Biochemist: The target is a DUF982 domain-containing protein from Rhizobium: MEWDTPIEFDPVILMFHDPDRLLSVRTAIGAANALMKEFPCDDGEEFLAAIKVCLDVVQGNAAPGELRAAIIRAAAEAGITAIAVLH

The starting nanobody, numbered sequentially along its chain, is: EVQLVESGGGLVQPGRSLTLSCAASGFTVSRALLGWYRQAPGKQRELVAAILGRLTTYADSVKGRFTISRDNAKNSIYLQMNSLRPEDTALYYCAANIDPYTDRSYWGQGTQVTVSS

A model of the two together, with the target as the first chain:
Amino acid sequence: MEWDTPIEFDPVILMFHDPDRLLSVRTAIGAANALMKEFPCDDGEEFLAAIKVCLDVVQGNAAPGELRAAIIRAAAEAGITAIAVLH
Amino acid sequence: EVQLVESGGGLVQPGRSLTLSCAASGFTVSRALLGWYRQAPGKQRELVAAILGRLTTYADSVKGRFTISRDNAKNSIYLQMNSLRPEDTALYYCAANIDPYTDRSYWGQGTQVTVSS
Repeated sequence: MEWDTPIEFDPVILMFHDPDRLLSVRTAIGAANALMKEFPCDDGEEFLAAIKVCLDVVQGNAAPGELRAAIIRAAAEAGITAIAVLH
Repeated sequence: EVQLVESGGGLVQPGRSLTLSCAASGFTVSRALLGWYRQAPGKQRELVAAILGRLTTYADSVKGRFTISRDNAKNSIYLQMNSLRPEDTALYYCAANIDPYTDRSYWGQGTQVTVSS
């Protein structure tokens, strides 16, 4: 599984503050960067679970939908509003 | 301005060890998704190991033999390769993804590892 050919999931819109901004997350790479660069804490239980799922997806050991669910839980843990976009 | 420079490859006998290094510039490695890929002739490129935050993942073929690590002070990542086998022969690449708004990956030139009697 090559990370420069991303496998996508239905987007999750994360709403951040300070400054106010929206980030659309739909790949393992996008999720990894959002978690590491935009989340306020790096040691929550759901945060660490989401990091693990990012790595599992990149390695081909987990489905992208598992990551979508994991980032929603991590956002809830961090007090970040997450909007699930379905098609 | 983003650069990744691999080093440490070479010709080694089976069962021996090598350490690959990847010096990064133009970004800070501490919060990036970083990994080592390899490509053998005629084969697809495969992810060997990746690190994100304090967690790591490995391809099944290298678990227990290879260790990825990051040194934030030197802005570098490493791949310790123990118990090398002929099937580990490949061009090894350091890779990074640093931007949540694009899926752009950055790659080094690669360093050759050859495991042969």

Structural biologist: Every structure and binding outcome here comes from a model, and none is measured.

Biochemist: What does L52→V do in the binder's CDR2?

Structural biologist: It is predicted to be strongly deleterious. The leucine lies against the target's helical residues A32, M36, I51, C54 and L55, whereas the valine mutant has no reliable placement. Valine is shorter and branches closer to the backbone, so it probably cannot fill this hydrophobic patch. The starting design remains the current lead.

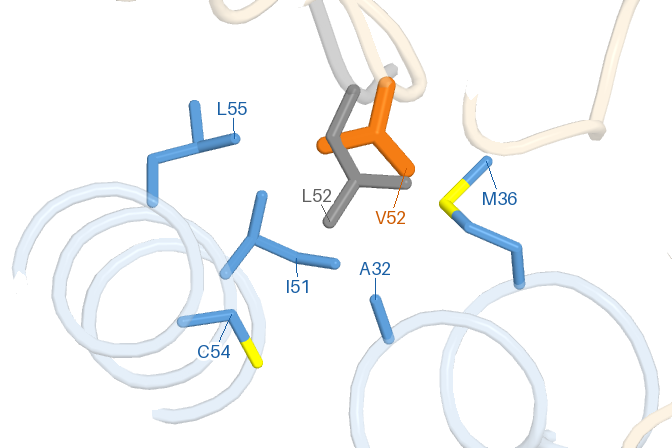
L52→V is shown with the old side chain gray, the new one orange, and target A32, M36, I51, C54 and L55 blue. The close-ups each come from a single predicted structure, whose polar contacts are dashed; the description keeps to bonds found in a majority of the models.

Biochemist: How about R31→K/T57→S, in CDR1 and CDR2?

Structural biologist: That pair is predicted to be beneficial and becomes the current lead. K31 keeps arginine's contact with target M36 and adds target K37. Binder position 57 trades packing against target L55 for a hydrogen bond to target Q59, while binder Y58 loses its backbone bond to that glutamine. Either change could account for the gain.

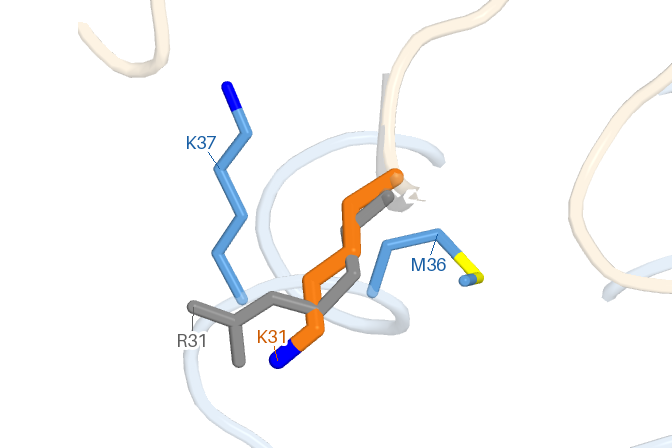
R31→K is shown beside target M36 and K37.

Biochemist: And S57→T/D103→N, which also alters CDR3?

Structural biologist: It is predicted to be neutral, so the current lead stays. Threonine rests against target L55 and Q59 in place of serine's hydrogen bond. N103 keeps aspartate's bond to target T27 but loses contact with target P6. Unless the effects cancel, neither the extra methyl nor the missing charge seems to matter much.

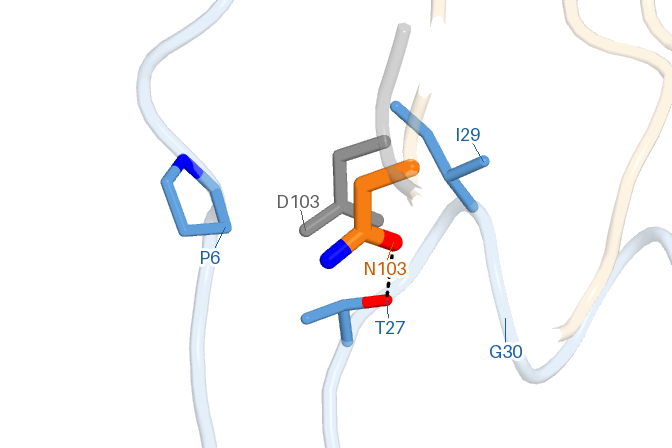
D103→N appears with target P6, T27, I29 and G30.

Biochemist: What happens with K31→E/L34→N, both in CDR1?

Structural biologist: This mutant is predicted to be damaging. E31 still meets target K37 but loses target M36. Binder L34 has no persistent target contact, and asparagine only grazes target W3, which also gains contacts from binder L47 and N97. The cost may come from the lost methionine contact, or from making position 34 polar, since it usually faces the nanobody's core.

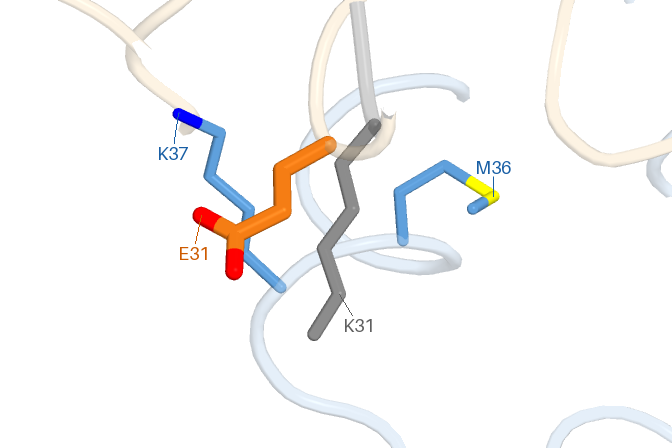
K31→E is drawn next to target M36 and K37.

Biochemist: What about L33→G/S57→I?

Structural biologist: Together they are predicted to be severely deleterious. In the current lead, CDR1's L33 lightly brushes target W3, I29, L55 and V58, and binder S57 bonds to target Q59. The mutant gives no dependable complex. Glycine may loosen the loop, and isoleucine lacks serine's hydroxyl, but their effects cannot be separated.

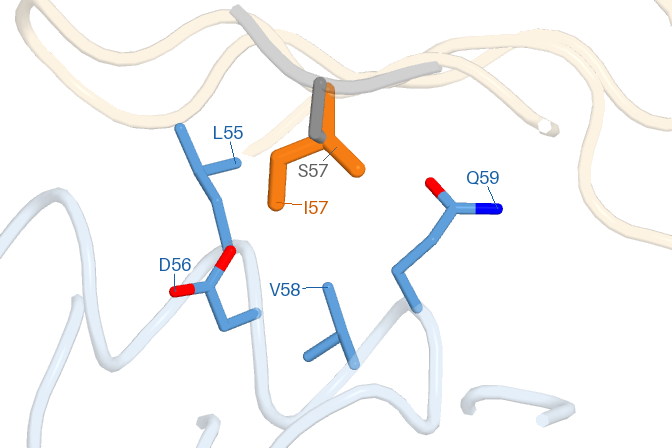
S57→I is overlaid on the earlier design's pose, near target L55, D56, V58 and Q59.

Biochemist: How does G35→F fare on its own?

Structural biologist: It is predicted to be deleterious. This CDR1 glycine makes no lasting target contact, while phenylalanine reaches target V58. That added contact does not explain the result, though a large ring might crowd neighbouring binder residues.

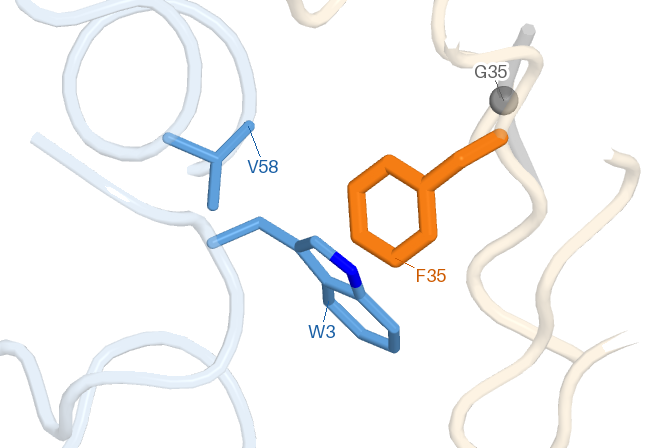
G35→F is shown with target W3 and V58.

Biochemist: In CDR3, what does N97→L/T102→A do?

Structural biologist: The pair is predicted to be damaging. Like asparagine, L97 touches target I29, and both it and binder L47 pick up target W3. A102 loses threonine's faint contact with target I29. Extra hydrophobic packing here does not appear sufficient to improve the design, although either change could be responsible.

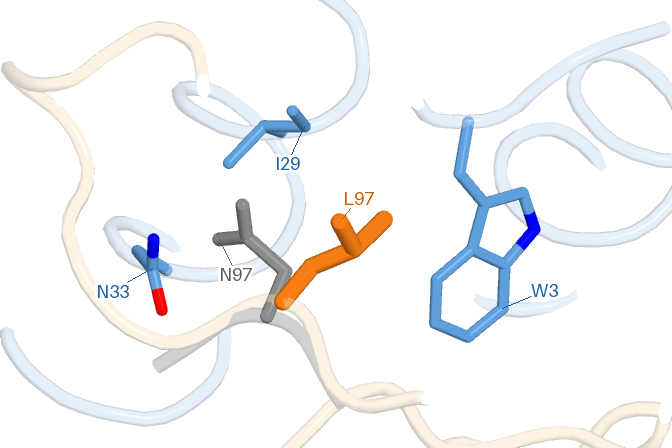
N97→L appears among target W3, I29 and N33.

Biochemist: What is the effect of L33→V/L52→Y?

Structural biologist: The mutant is predicted to be strongly damaging. In the current lead, L33 skims target W3, I29, L55 and V58, and L52 nestles among target A32, M36, I51, C54 and L55. With both replaced, the binder's position on the target becomes uncertain. Tyrosine may be too large and polar for that patch, though the shorter side chain at 33 could also play a part.

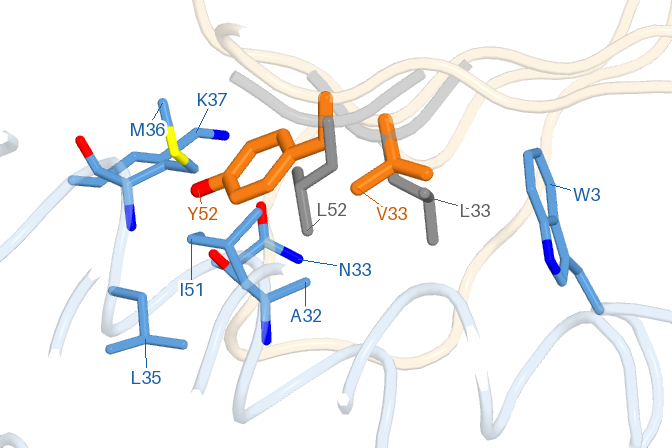
L33→V/L52→Y is laid over the earlier design's pose, with target W3, A32, N33, M36 and I51.

Biochemist: And S57→L/N97→E?

Structural biologist: This one is predicted to be deleterious, and the binder docks differently. Position 57 leaves target Q59 for target I83. Position 97 leaves target I29 to lie against target L23 and S24, hydrogen bonding to that serine and forming a salt bridge with target R26. These contacts belong to another arrangement, so they do not simply add to the existing interface.

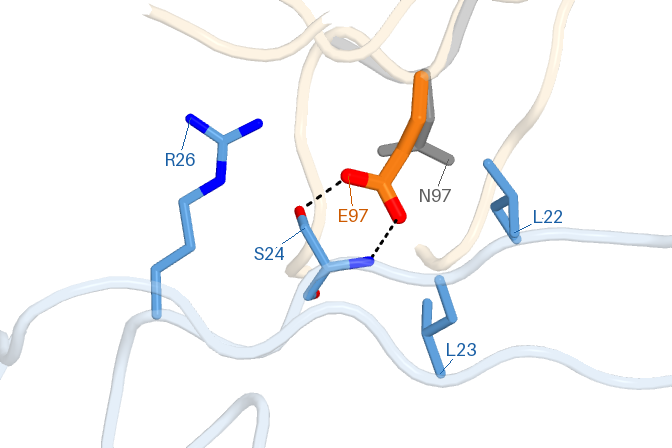
N97→E is shown near target L22, L23, S24 and R26, with the old binder overlaid on the new pose.

Biochemist: What comes of K31→M/L52→E?

Structural biologist: It is predicted to be highly damaging. The current lead uses K31 against target M36 and K37, and L52 against the hydrophobic helical patch, but the mutant cannot be placed with confidence. Burying glutamate's charge in that patch is a plausible cause, though the methionine at 31 may contribute.

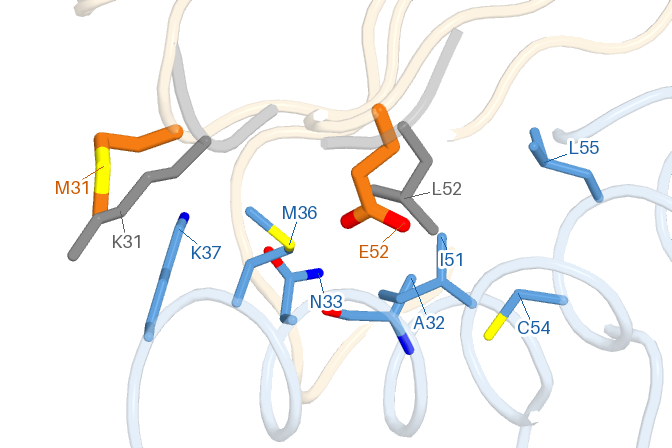
K31→M/L52→E is overlaid on the earlier design's pose, beside target A32, M36, K37, I51, C54 and L55.

Biochemist: What about N97→S alone?

Structural biologist: Serine is predicted to be advantageous, and this mutant becomes the current lead. Packing against target I29 gives way to a hydrogen bond with target N33, and the binder's framework R45 gains a salt bridge to target E2. A small hydroxyl-bearing side chain seems to fit beside this helix better than the larger amide.

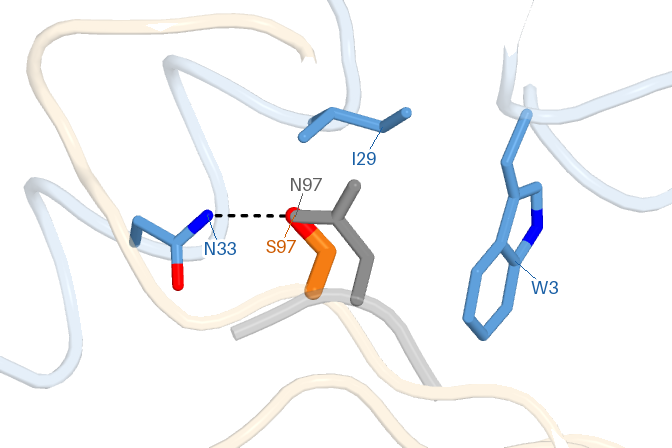
N97→S is drawn with target W3, I29 and N33.

Biochemist: How do the aromatics in L33→F/L34→Y fare?

Structural biologist: They are predicted to be strongly deleterious. F33 keeps leucine's contacts with target W3, I29 and A32 and adds target L55 and V58, while position 34 still only skims target W3. Binder S57 and Y101 gain packing with target Q59 and E38 respectively, but binder S105 and W107 lose their hydrogen bonds to target D4. The added bulk may shift the binder away from the target's N-terminal loop.

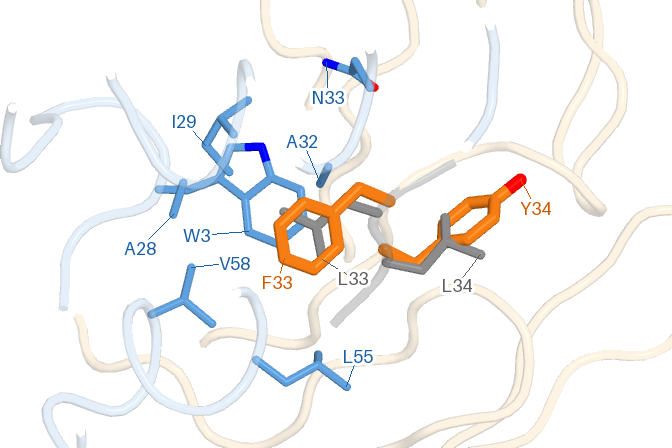
L33→F/L34→Y appears with target W3, I29, A32, L55 and V58.

Biochemist: And L52→Y/S97→Q?

Structural biologist: That combination is predicted to be severely damaging. No trustworthy complex emerges to compare with L52's hydrophobic packing and S97's bond to target N33. Both replacements are larger, so either may overfill its site.

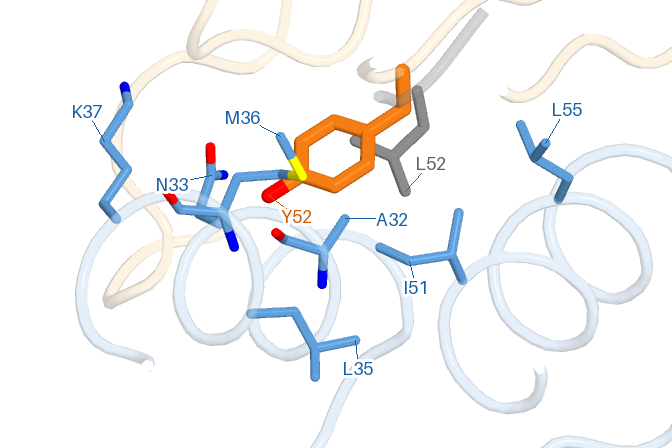
L52→Y is superimposed on the earlier design's pose, beside target A32, M36, I51 and L55.

Biochemist: What does S97→N/D99→H do?

Structural biologist: It is predicted to be deleterious. N97 touches target W3 and I29 but lacks serine's bond to target N33, while position 99 keeps its backbone bond to that residue. Binder L33 also loses target A32, binder P100 loses target L23, and binder Y37 loses a bond to the backbone of target M1. This fits the preference for serine at 97, without ruling out a cost from histidine.

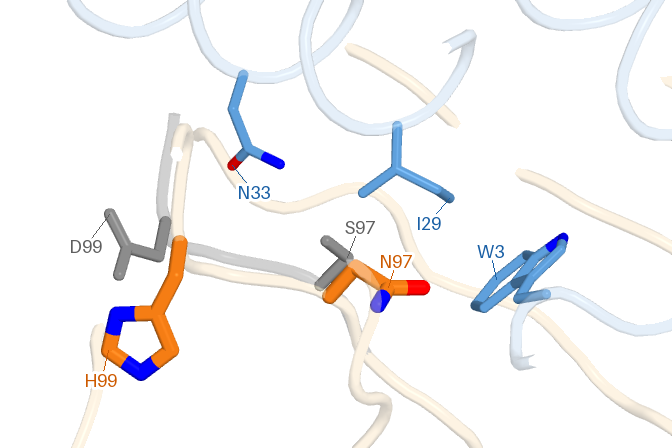
S97→N/D99→H is shown near target W3, I29 and N33.

Biochemist: How about L52→K/S97→T?

Structural biologist: These changes are predicted to be very damaging, leaving no convincing docked arrangement. Lysine would bring a charge into the nonpolar patch that leucine occupies, which seems the likelier problem. Threonine retains a hydroxyl, but whether it could keep serine's bond to target N33 is unknown.

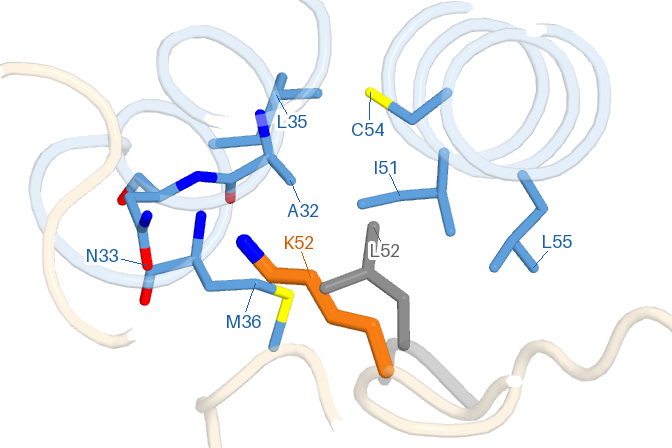
L52→K is laid over the earlier design's pose, with target A32, M36, I51, C54 and L55.

Biochemist: What happens with L33→I/S57→D?

Structural biologist: The mutant is predicted to be strongly deleterious. I33 keeps leucine's contacts and adds target N33. D57 gives up the bond to target Q59 and sits against target L55, close to target D56, where the like charges may repel. Binder R54 and S97 gain contacts with target L48 and W3 respectively. However, binder K31 loses target M36, and the framework loses its hydrogen bond to target M1 and salt bridge to target E2.

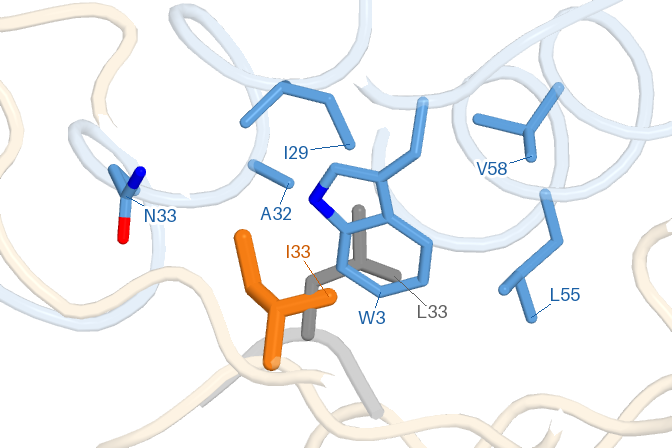
L33→I is drawn among target W3, I29, A32 and N33.

Biochemist: And L34→F/L55→I in the binder?

Structural biologist: That pair is predicted to be damaging. Position 34 stays at the fringe of target W3. In CDR2, I55 keeps leucine's contacts with target I51 and K52 and adds target L55, while binder W107 loses its bond to target D4. The local contacts offer little explanation, though phenylalanine might disturb the binder's own core.

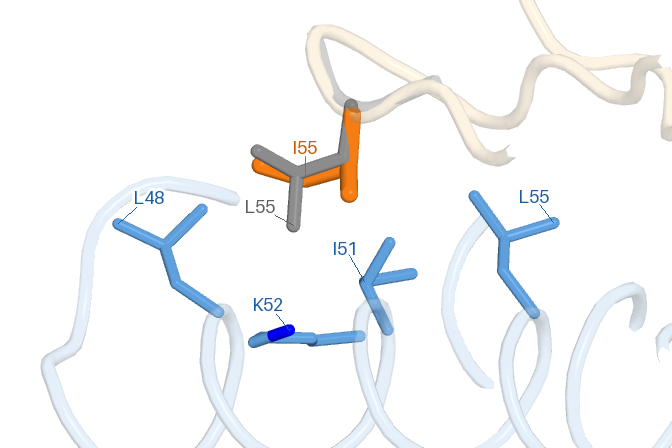
Binder L55→I appears beside target L48, I51, K52 and L55.

Biochemist: What does I98→H/R104→K do in CDR3?

Structural biologist: It is predicted to be beneficial and takes over as the current lead. H98 keeps the backbone hydrogen bond to target K37 and adds one to target N33. Neither residue at 104 steadily engages the target. Binder Y101 gains a bond to target E38, while binder D103 loses its bond to target T27. The loop may settle more favorably against the helix, but neither change can be credited alone.

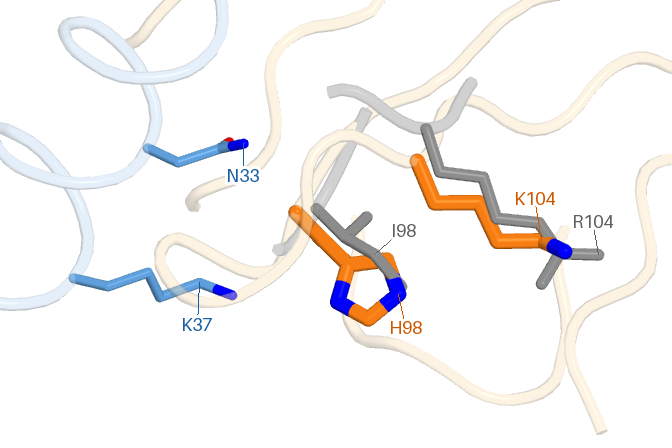
I98→H/R104→K is shown with target N33 and K37.

Biochemist: How does S57→T/H98→F compare?

Structural biologist: It is predicted to be tolerated, with no clear gain, so the current lead stays. T57 keeps the bond to target Q59 and adds packing with target L55, and binder Y58 regains its backbone bond to target Q59. F98 preserves the backbone bonds to target N33 and K37, suggesting that histidine's particular side chain is not required.

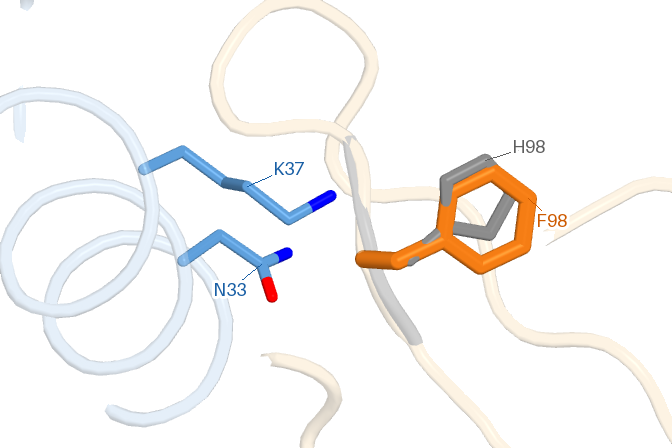
H98→F is drawn beside target N33 and K37.

Biochemist: Which design ranks highest overall?

Structural biologist: The one carrying R31→K/T57→S/N97→S/I98→H/R104→K. Together these changes are predicted to be strongly advantageous over the start, and the interface is modelled with confidence. Its sequence is: EVQLVESGGGLVQPGRSLTLSCAASGFTVSKALLGWYRQAPGKQRELVAAILGRLTSYADSVKGRFTISRDNAKNSIYLQMNSLRPEDTALYYCAASHDPYTDKSYWGQGTQVTVSS

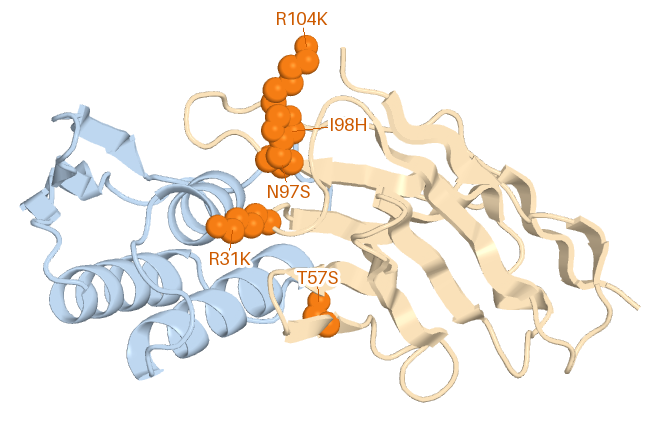
The whole final complex shows the target in pale blue and the binder in pale orange, with side chains that differ from the start as orange spheres.

Biochemist: So what does this target want from a binder?

Structural biologist: The predictions favor leucine at binder position 52, against target A32, M36, I51, C54 and L55. Every mutant replacing it fares far worse, although only valine is tried alone. Binder leucines 33, 47 and 55 extend this hydrophobic surface, while binder Y37, A95 and S105 surround target W3.

Around that centre, they favor serine at 97 bonding to target N33, a CDR3 backbone that reaches target N33 and K37, and binder Y101 bonding to target R21 and E38. Lysine suits position 31, serine or threonine suits 57, and histidine or phenylalanine suits 98.

They disfavor shortening residue 52 or placing a bulky ring at 35. With less certainty, because the changes come in pairs, they also disfavor a charge or ring at 52, replacing the leucines at 33 and 34, and an acidic residue at 57 beside target D56.